User: How does a nanobody grip a site made largely of loops, where prolines and aliphatic side chains mingle with exposed backbone and positive charges? The target is flavin reductase.

Target sequence: MPHTEGRARKSTHSPLRPSWRCPVCGILWPCSTAKLRLLGEYREDRPGLLTYLATVQKQAEADLAALNPGVALPDLTPRFVGWAQTR

Starting nanobody: QVQLQESGGGLVQAGGSLRLSCTTSGRTSGIYELSWFRQAPGEEREFVGAIYLRTGITYYADSVKGRFTISRDNAKNTFYLQMNSLKTEDTAVYYCAAARFSSSSSDYGTSMYWGQGTQVTVSS

Folding the sequences together gives this model.
């Protein structure tokens, strides 16, 4: 079965690349559902969660830079990582 | 501040076409993405599609791919959603939105601005 690139599975609230929007909620990923899922998956491993979020932040920076050449990106750390540091 | 205003909604037969417009005004510098969302009664708001202003790259939710097209008129601060092959499932209030990169951490590096919505009703 062929797959189109950039499609995320709707039921998982995984980010749609390269936009980094949730395909279910339509808002910027991570949405509330994605955050709850990640907190549950990593509930005994906060350092692992933060490492994962830092990795996807770097992927998002590259994707958003490619979509927006010549535009200075803001610091994405509050969006991708910061929400998990305060739990 | 960015203001967005949708227009062009209405009643249309299934299989028909409709074109929505979204006019942007105010402080539009720094907007990197213009997008369309929709919300049917009793349902969550759903992403429809987006266009990135620096590249012109577009993409769409699977439910509308091949039927809906986003385009811009740079001279008029207006972007459009062309909806073809409409289905009754496309009935919703349609919203346009804009995203701007923000240096404020309170907006998580991005500020979102929303229009008031325009009703699209597709009859069988």
């Amino acid at each position: 079965m062929p797959h189109t690139e950039g499609r995320a599975r709707k039921s998982t609230h995984s980010p749609l690349r390269p936009s980094w929007r949730c395909p279910v909620c339509g808002i910027l990923w991570p949405c509330s559902t994605a955050k709850l899922r990640l907190l549950g998956e990593y509930r005994e491993d906060r350092p692992g969660l933060l490492t994962y979020l830092a990795t996807v932040q770097k992927q998002a920076e590259a994707d958003l830079a490619a979509l927006n050449p010549g535009v200075a990106l803001p610091d994405l750390t509050p969006r991708f990582v910061g929400w998990a540091q305060t739990r | 501040q960015v203001q967005l205003q949708e227009s062009g909604g209405g009643l249309v037969q299934a299989g028909g076409s409709l074109r929505l417009s979204c006019t942007t005004s105010g402080r539009t510098s720094g907007i990197y993405e213009l997008s369309w969302f929709r919300q049917a009664p009793g349902e969550e708001r759903e992403f429809v599609g987006a266009i990135y202003l620096r590249t012109g790259i577009t993409y769409y939710a699977d439910s509308v791919k091949g039927r809906f097209t986003i385009s811009r008129d740079n001279a008029k601060n207006t972007f459009y959603l062309q909806m073809n092959s409409l289905k009754t499932e496309d009935t919703a209030v349609y919203y346009c939105a804009a995203a701007r990169f923000s240096s404020s951490s309170s907006d998580y590096g991005t500020s979102m601005y929303w229009g008031q919505g325009t009703q699209v009703t597709v009859s069988s």

Expert: It has to cover the nonpolar patches while finding partners for the polar groups it buries. All structures and binding effects here are computational predictions, not measurements. Numbering runs sequentially along each chain rather than by an antibody scheme, and every edit is in the binder.

User: What does Ser35→Tyr in CDR1 do?

Expert: It is expected to reduce affinity sharply. Serine only grazes target Arg21, and with tyrosine the binder cannot be placed reliably, perhaps because the ring lacks room. The starting design remains the current lead.

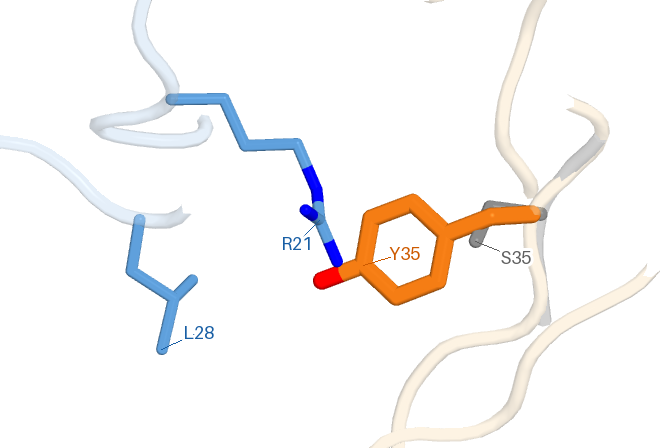
Ser35→Tyr is overlaid on the earlier pose, with the old side chain gray, the new one orange, and target Arg21 and Leu28 blue. Dashes in these pictures mark polar contacts in a single prediction; some don't hold up in repeat predictions, and the text doesn't count them.

User: And Tyr108→Arg in CDR3?

Expert: Predicted affinity is about unchanged, so tyrosine stays. Its ring lies against target Pro78 and Arg79. Arginine keeps the Arg79 contact but brings a like charge near target Lys35, while binder Ile57 and Tyr59 lose contacts. These changes do not explain the neutral result.

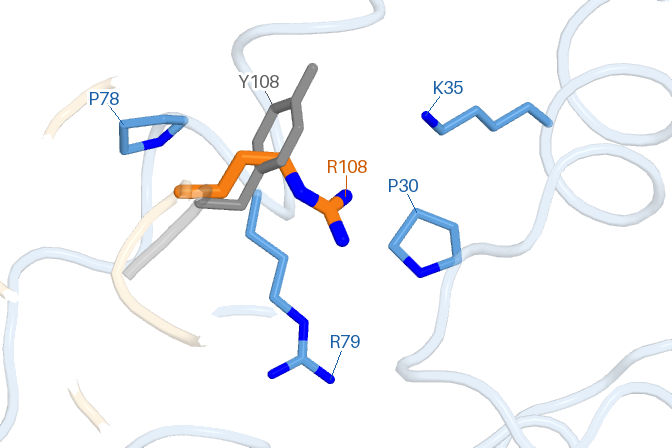
Tyr108→Arg is shown with target Pro30, Lys35, Pro78 and Arg79.

User: What about Arg54→Lys in CDR2?

Expert: Affinity is expected to stay much the same, and the edit is not kept. Both side chains touch target Asn68, Pro69 and Val71. Only arginine hydrogen-bonds to the Pro69 backbone, suggesting that this bond is dispensable.

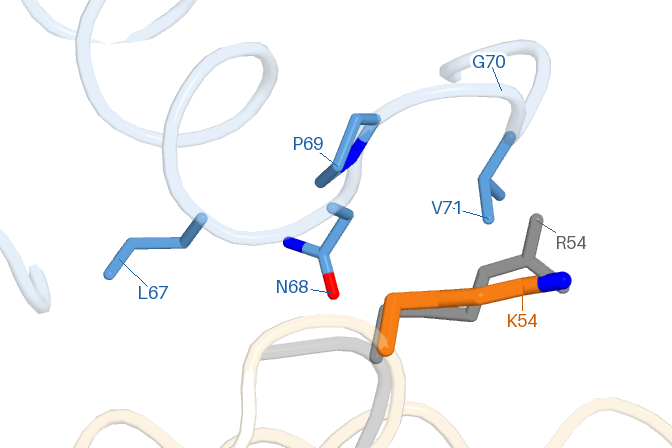
Arg54→Lys appears beside target Leu67 through Val71.

User: How does Tyr32→Val in CDR1 fare?

Expert: Predicted affinity is higher, making this variant the current lead. Tyrosine rests against target Asn68, whereas valine meets target Val71. Pairing two compact aliphatic groups may bury nonpolar surface more neatly.

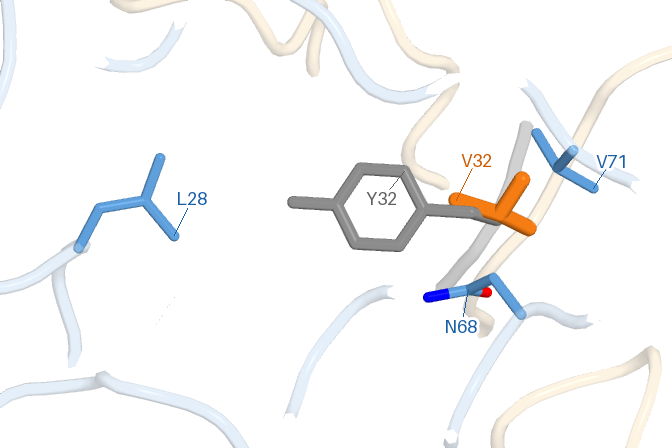
Tyr32→Val is shown with target Leu28, Asn68 and Val71.

User: And Val32→Ala?

Expert: Predicted affinity is far lower, so valine stays. No dependable binding arrangement emerges; alanine's lone methyl may be too short to replace valine against target Val71.

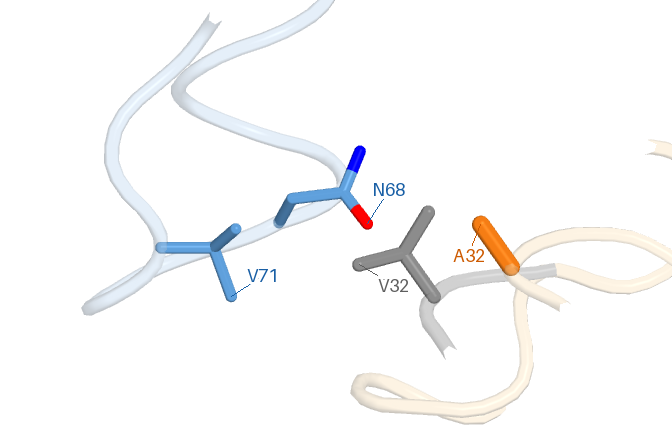
Val32→Ala appears with target Asn68 and Val71.

User: What happens with Arg54→Leu?

Expert: It is expected to reduce affinity greatly and is dropped. Arginine lies along target Asn68, Pro69 and Val71, but the leucine variant's placement is uncertain. Since lysine is tolerated, length, positive charge or both probably matter.

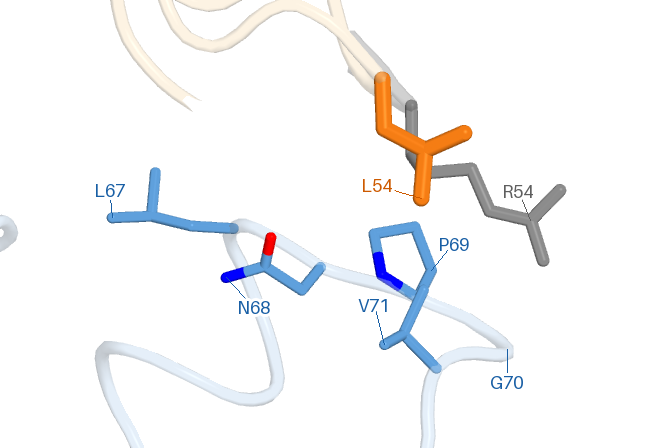
Arg54→Leu is shown beside target Leu67 through Val71.

User: What about Ser106→Asp/Thr110→Val in CDR3?

Expert: The pair is expected to enhance affinity, and both edits enter the current lead. Position 106 has no persistent target contact before or after. Valine keeps threonine's contact with target Leu28, replacing a hydroxyl with a methyl that plausibly suits leucine. The binder also shifts: its Tyr59 hydrogen-bonds to target Arg21, its Tyr108 reaches target Leu28 and bonds to the Pro30 backbone, and its Phe37 leaves target Gly26. Neither edit can be credited alone.

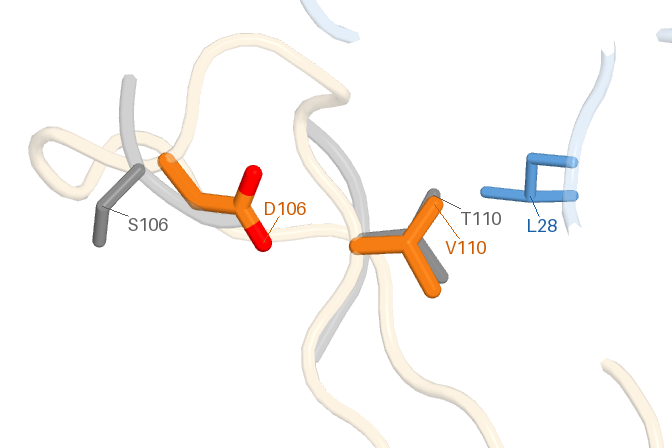
Ser106→Asp/Thr110→Val is shown with target Leu28.

User: And Val32→Met?

Expert: Predicted affinity is much lower, and valine is retained. Its contact with target Val71 gives way to an uncertain binding mode. Size alone cannot explain this, since the larger tyrosine is accommodated; methionine's flexibility or shape may be responsible.

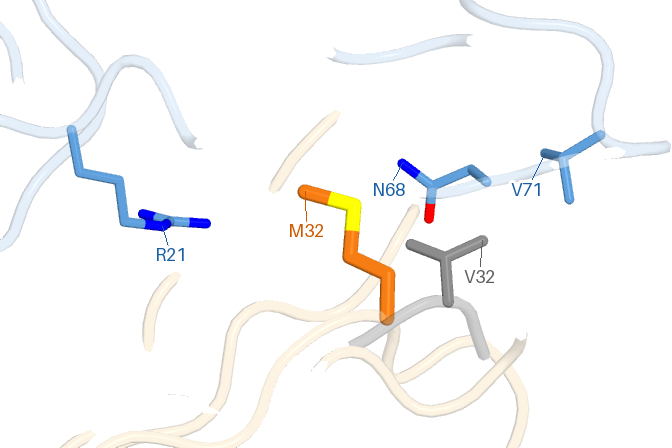
Val32→Met appears with target Arg21, Asn68 and Val71.

User: How does Arg54→Thr compare?

Expert: This edit is expected to reduce affinity steeply, so arginine stays. Threonine still touches target Pro69 but loses the backbone bond, Asn68 and Val71, probably for lack of reach. The binder moves, breaking its Tyr59 bond to target Arg21 and its Tyr108 packing against target Pro30.

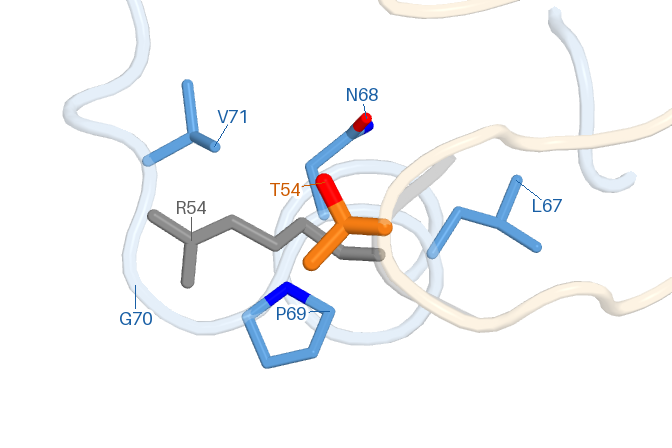
Arg54→Thr is drawn with target Leu67 through Val71.

User: What does Tyr59→Asn in CDR2 do?

Expert: It is expected to enhance affinity, and this variant becomes the current lead. Tyrosine touches target Ser19 and Arg21, hydrogen-bonding to the latter. Asparagine instead nestles against target Leu16 and Pro18, bonding to the Arg17 and Ser19 backbone and the Ser19 side chain. Its short amide, both donor and acceptor, seems well matched to this loop. As the binder shifts, its framework joins in: Phe37 gains target Arg21 and Gly26, and Phe47 gains target Leu16.

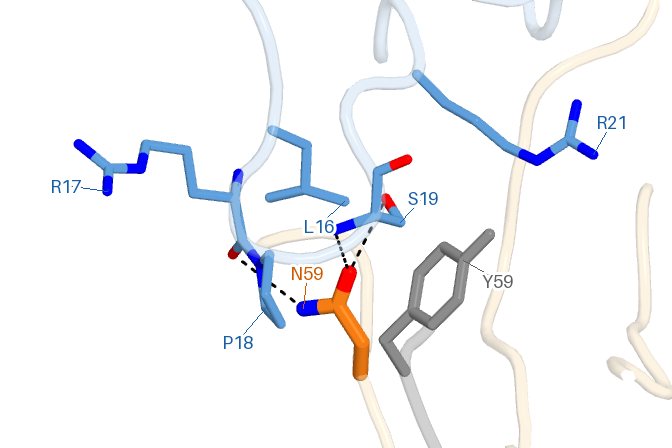
Tyr59→Asn is shown with target Leu16 through Ser19 and Arg21.

User: And Tyr108→Asn?

Expert: Predicted affinity is lower, so tyrosine remains. In the current lead it spans target Leu28, Pro30 and Arg79, hydrogen-bonding to Lys35 and the Pro30 backbone. Asparagine retains only Arg79, apparently too small to bridge the patch.

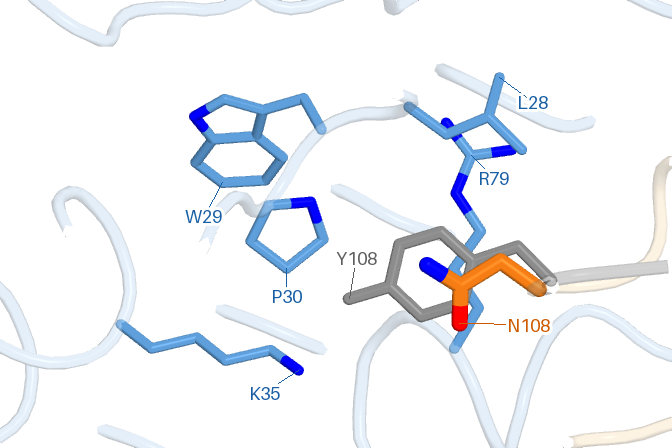
Tyr108→Asn appears with target Leu28, Pro30, Lys35 and Arg79.

User: What about Ser105→Pro/Tyr108→Lys in CDR3?

Expert: Together they are expected to reduce affinity, and neither is kept. Proline loses serine's glancing contact with target Pro78. Lysine touches target Leu28 and Arg79 and bonds to the Leu28 and Pro30 backbone, but puts a positive charge near target Lys35, formerly tyrosine's hydrogen-bond partner. Repulsion or a stiffer loop could contribute; the effects are not separable.

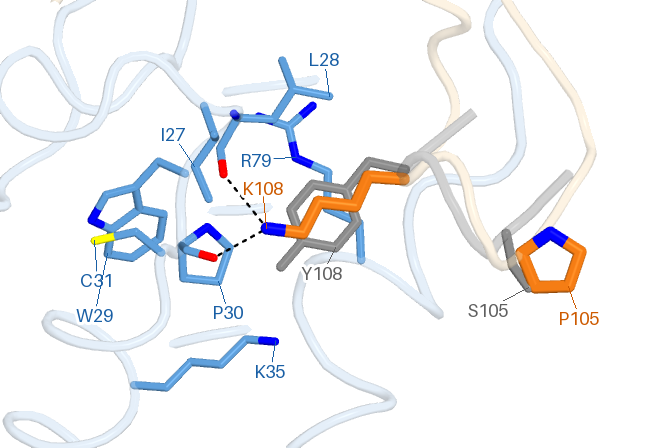
Ser105→Pro/Tyr108→Lys is shown with target Leu28, Pro30, Lys35 and Arg79.

User: How does Arg54→Lys/Asn59→Tyr fare?

Expert: Its predicted affinity is lower, leaving the current lead in place. Lysine keeps target Pro69 and Val71 without the backbone bond. Tyrosine trades asparagine's hydrogen bonds for contact with target Ser19 and Arg21, and binder Phe37, Phe47 and Met112 lose contacts. The earlier single edits point to position 59 as the likelier cause.

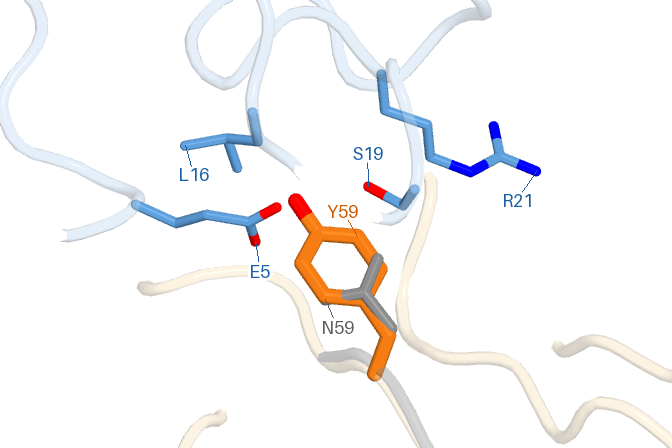
Asn59→Tyr is shown with target Leu16, Ser19 and Arg21, the old binder overlaid on the new pose.

User: And Glu33→His/Arg54→Lys?

Expert: Predicted affinity is far lower, and the pair is discarded. No reliable complex emerges. In the current lead, Glu33 in CDR1 forms a salt bridge with target Arg21, while Arg54 bonds to target Pro69. Because lysine alone is tolerated in the starting design, losing the salt bridge is the likelier problem, though histidine is not tested alone.

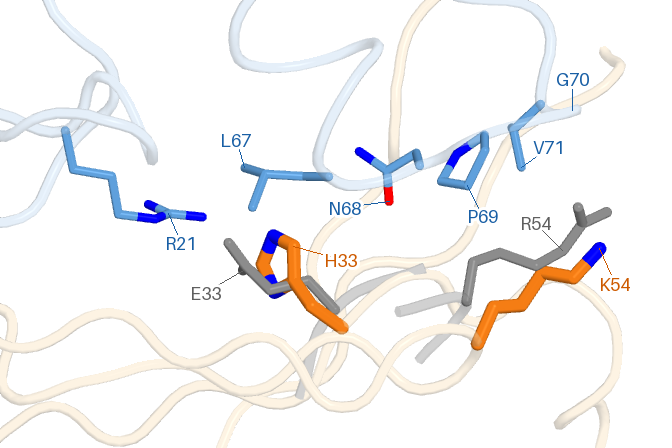
Glu33→His/Arg54→Lys is overlaid on the earlier pose with target Arg21 and Leu67 through Val71.

User: What happens with Arg54→Met/Asn59→Phe?

Expert: This combination is expected to reduce affinity greatly and is not adopted. Methionine touches target Asn68 and Pro69, losing Val71 and the backbone bond. Phenylalanine meets target Ser19 and Arg21 but cannot reproduce asparagine's hydrogen bonds. The binder shifts, and its Phe37, Phe47 and Tyr108 lose contacts. Either edit could be responsible.

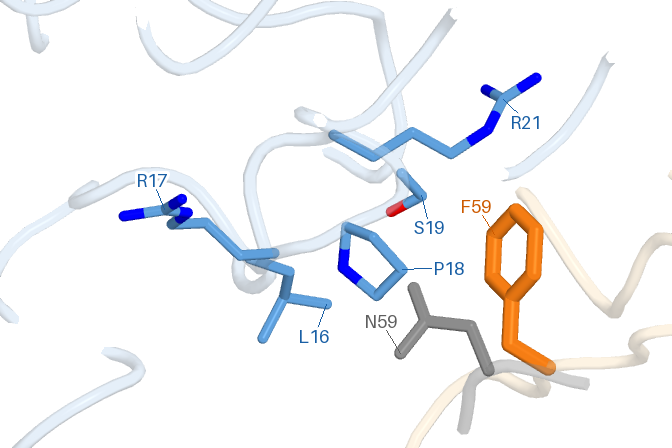
Asn59→Phe appears with target Leu16 through Ser19 and Arg21.

User: What about Ile57→Leu/Asn59→Pro in CDR2?

Expert: Predicted affinity is much lower, so neither carries forward. Leucine preserves isoleucine's contact with target Leu67, but proline makes no lasting contact, and binder Tyr108 loses its packing against target Pro30. The missing amide bonds are a plausible cause, although the edits are not isolated.

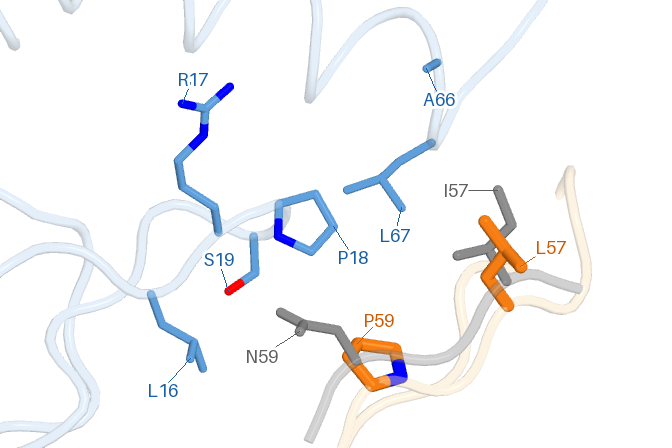
Ile57→Leu/Asn59→Pro is shown with target Leu16 through Ser19, Ala66 and Leu67.

User: And Arg54→Asp?

Expert: Aspartate is expected to reduce affinity severely, so arginine stays. Its hold on target Pro69 and Val71 gives way to an ill-defined complex. A short, negative side chain presumably lacks what arginine and lysine share.

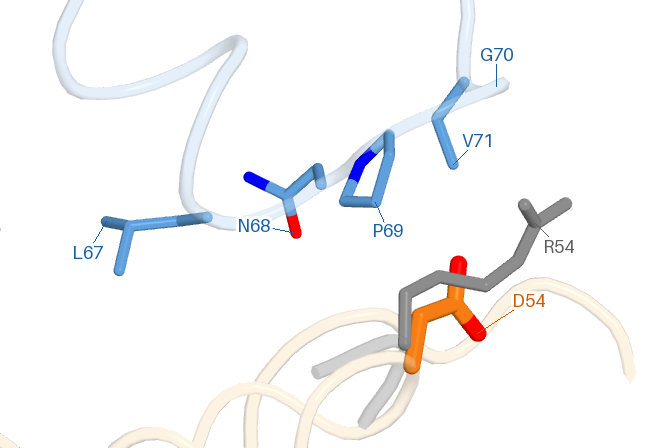
Arg54→Asp is overlaid on the earlier pose with target Leu67 through Val71.

User: Which design is best overall?

Expert: The variant carrying Tyr32→Val/Tyr59→Asn/Ser106→Asp/Thr110→Val. Its predicted affinity is far higher than the starting design's, and its interface is confidently modelled.

Final sequence: QVQLQESGGGLVQAGGSLRLSCTTSGRTSGIVELSWFRQAPGEEREFVGAIYLRTGITNYADSVKGRFTISRDNAKNTFYLQMNSLKTEDTAVYYCAAARFSSSSDDYGVSMYWGQGTQVTVSS

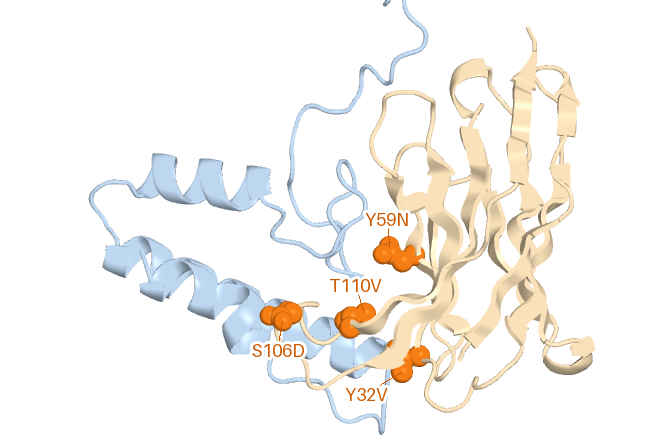
The final complex shows the target in pale blue, the binder in pale orange and the changed side chains as orange spheres.

User: What does this target want from a binder?

Expert: In CDR2, the predictions favor a small amide at 59 for the backbone of target Arg17 and Ser19, and a long, positive side chain at 54 along target Pro69 and Val71. In CDR1, they favor valine at 32 against target Val71 and probably glutamate at 33 opposite target Arg21. In CDR3, tyrosine at 108 combines packing with hydrogen bonds around target Pro30, while Asp106 and Val110 are supported only as a pair.

Other modelled contacts complete the interface: binder Tyr52, Thr55 and Ile57 surround target Leu67, binder Phe101 covers target Val71, Leu73 and Pro74, and binder Phe37, Phe47 and Met112 flank target Arg21.

Within the binder, the predictions argue against tyrosine at 35, alanine or methionine at 32, leucine, threonine or aspartate at 54, asparagine at 108, and giving up the amide at 59.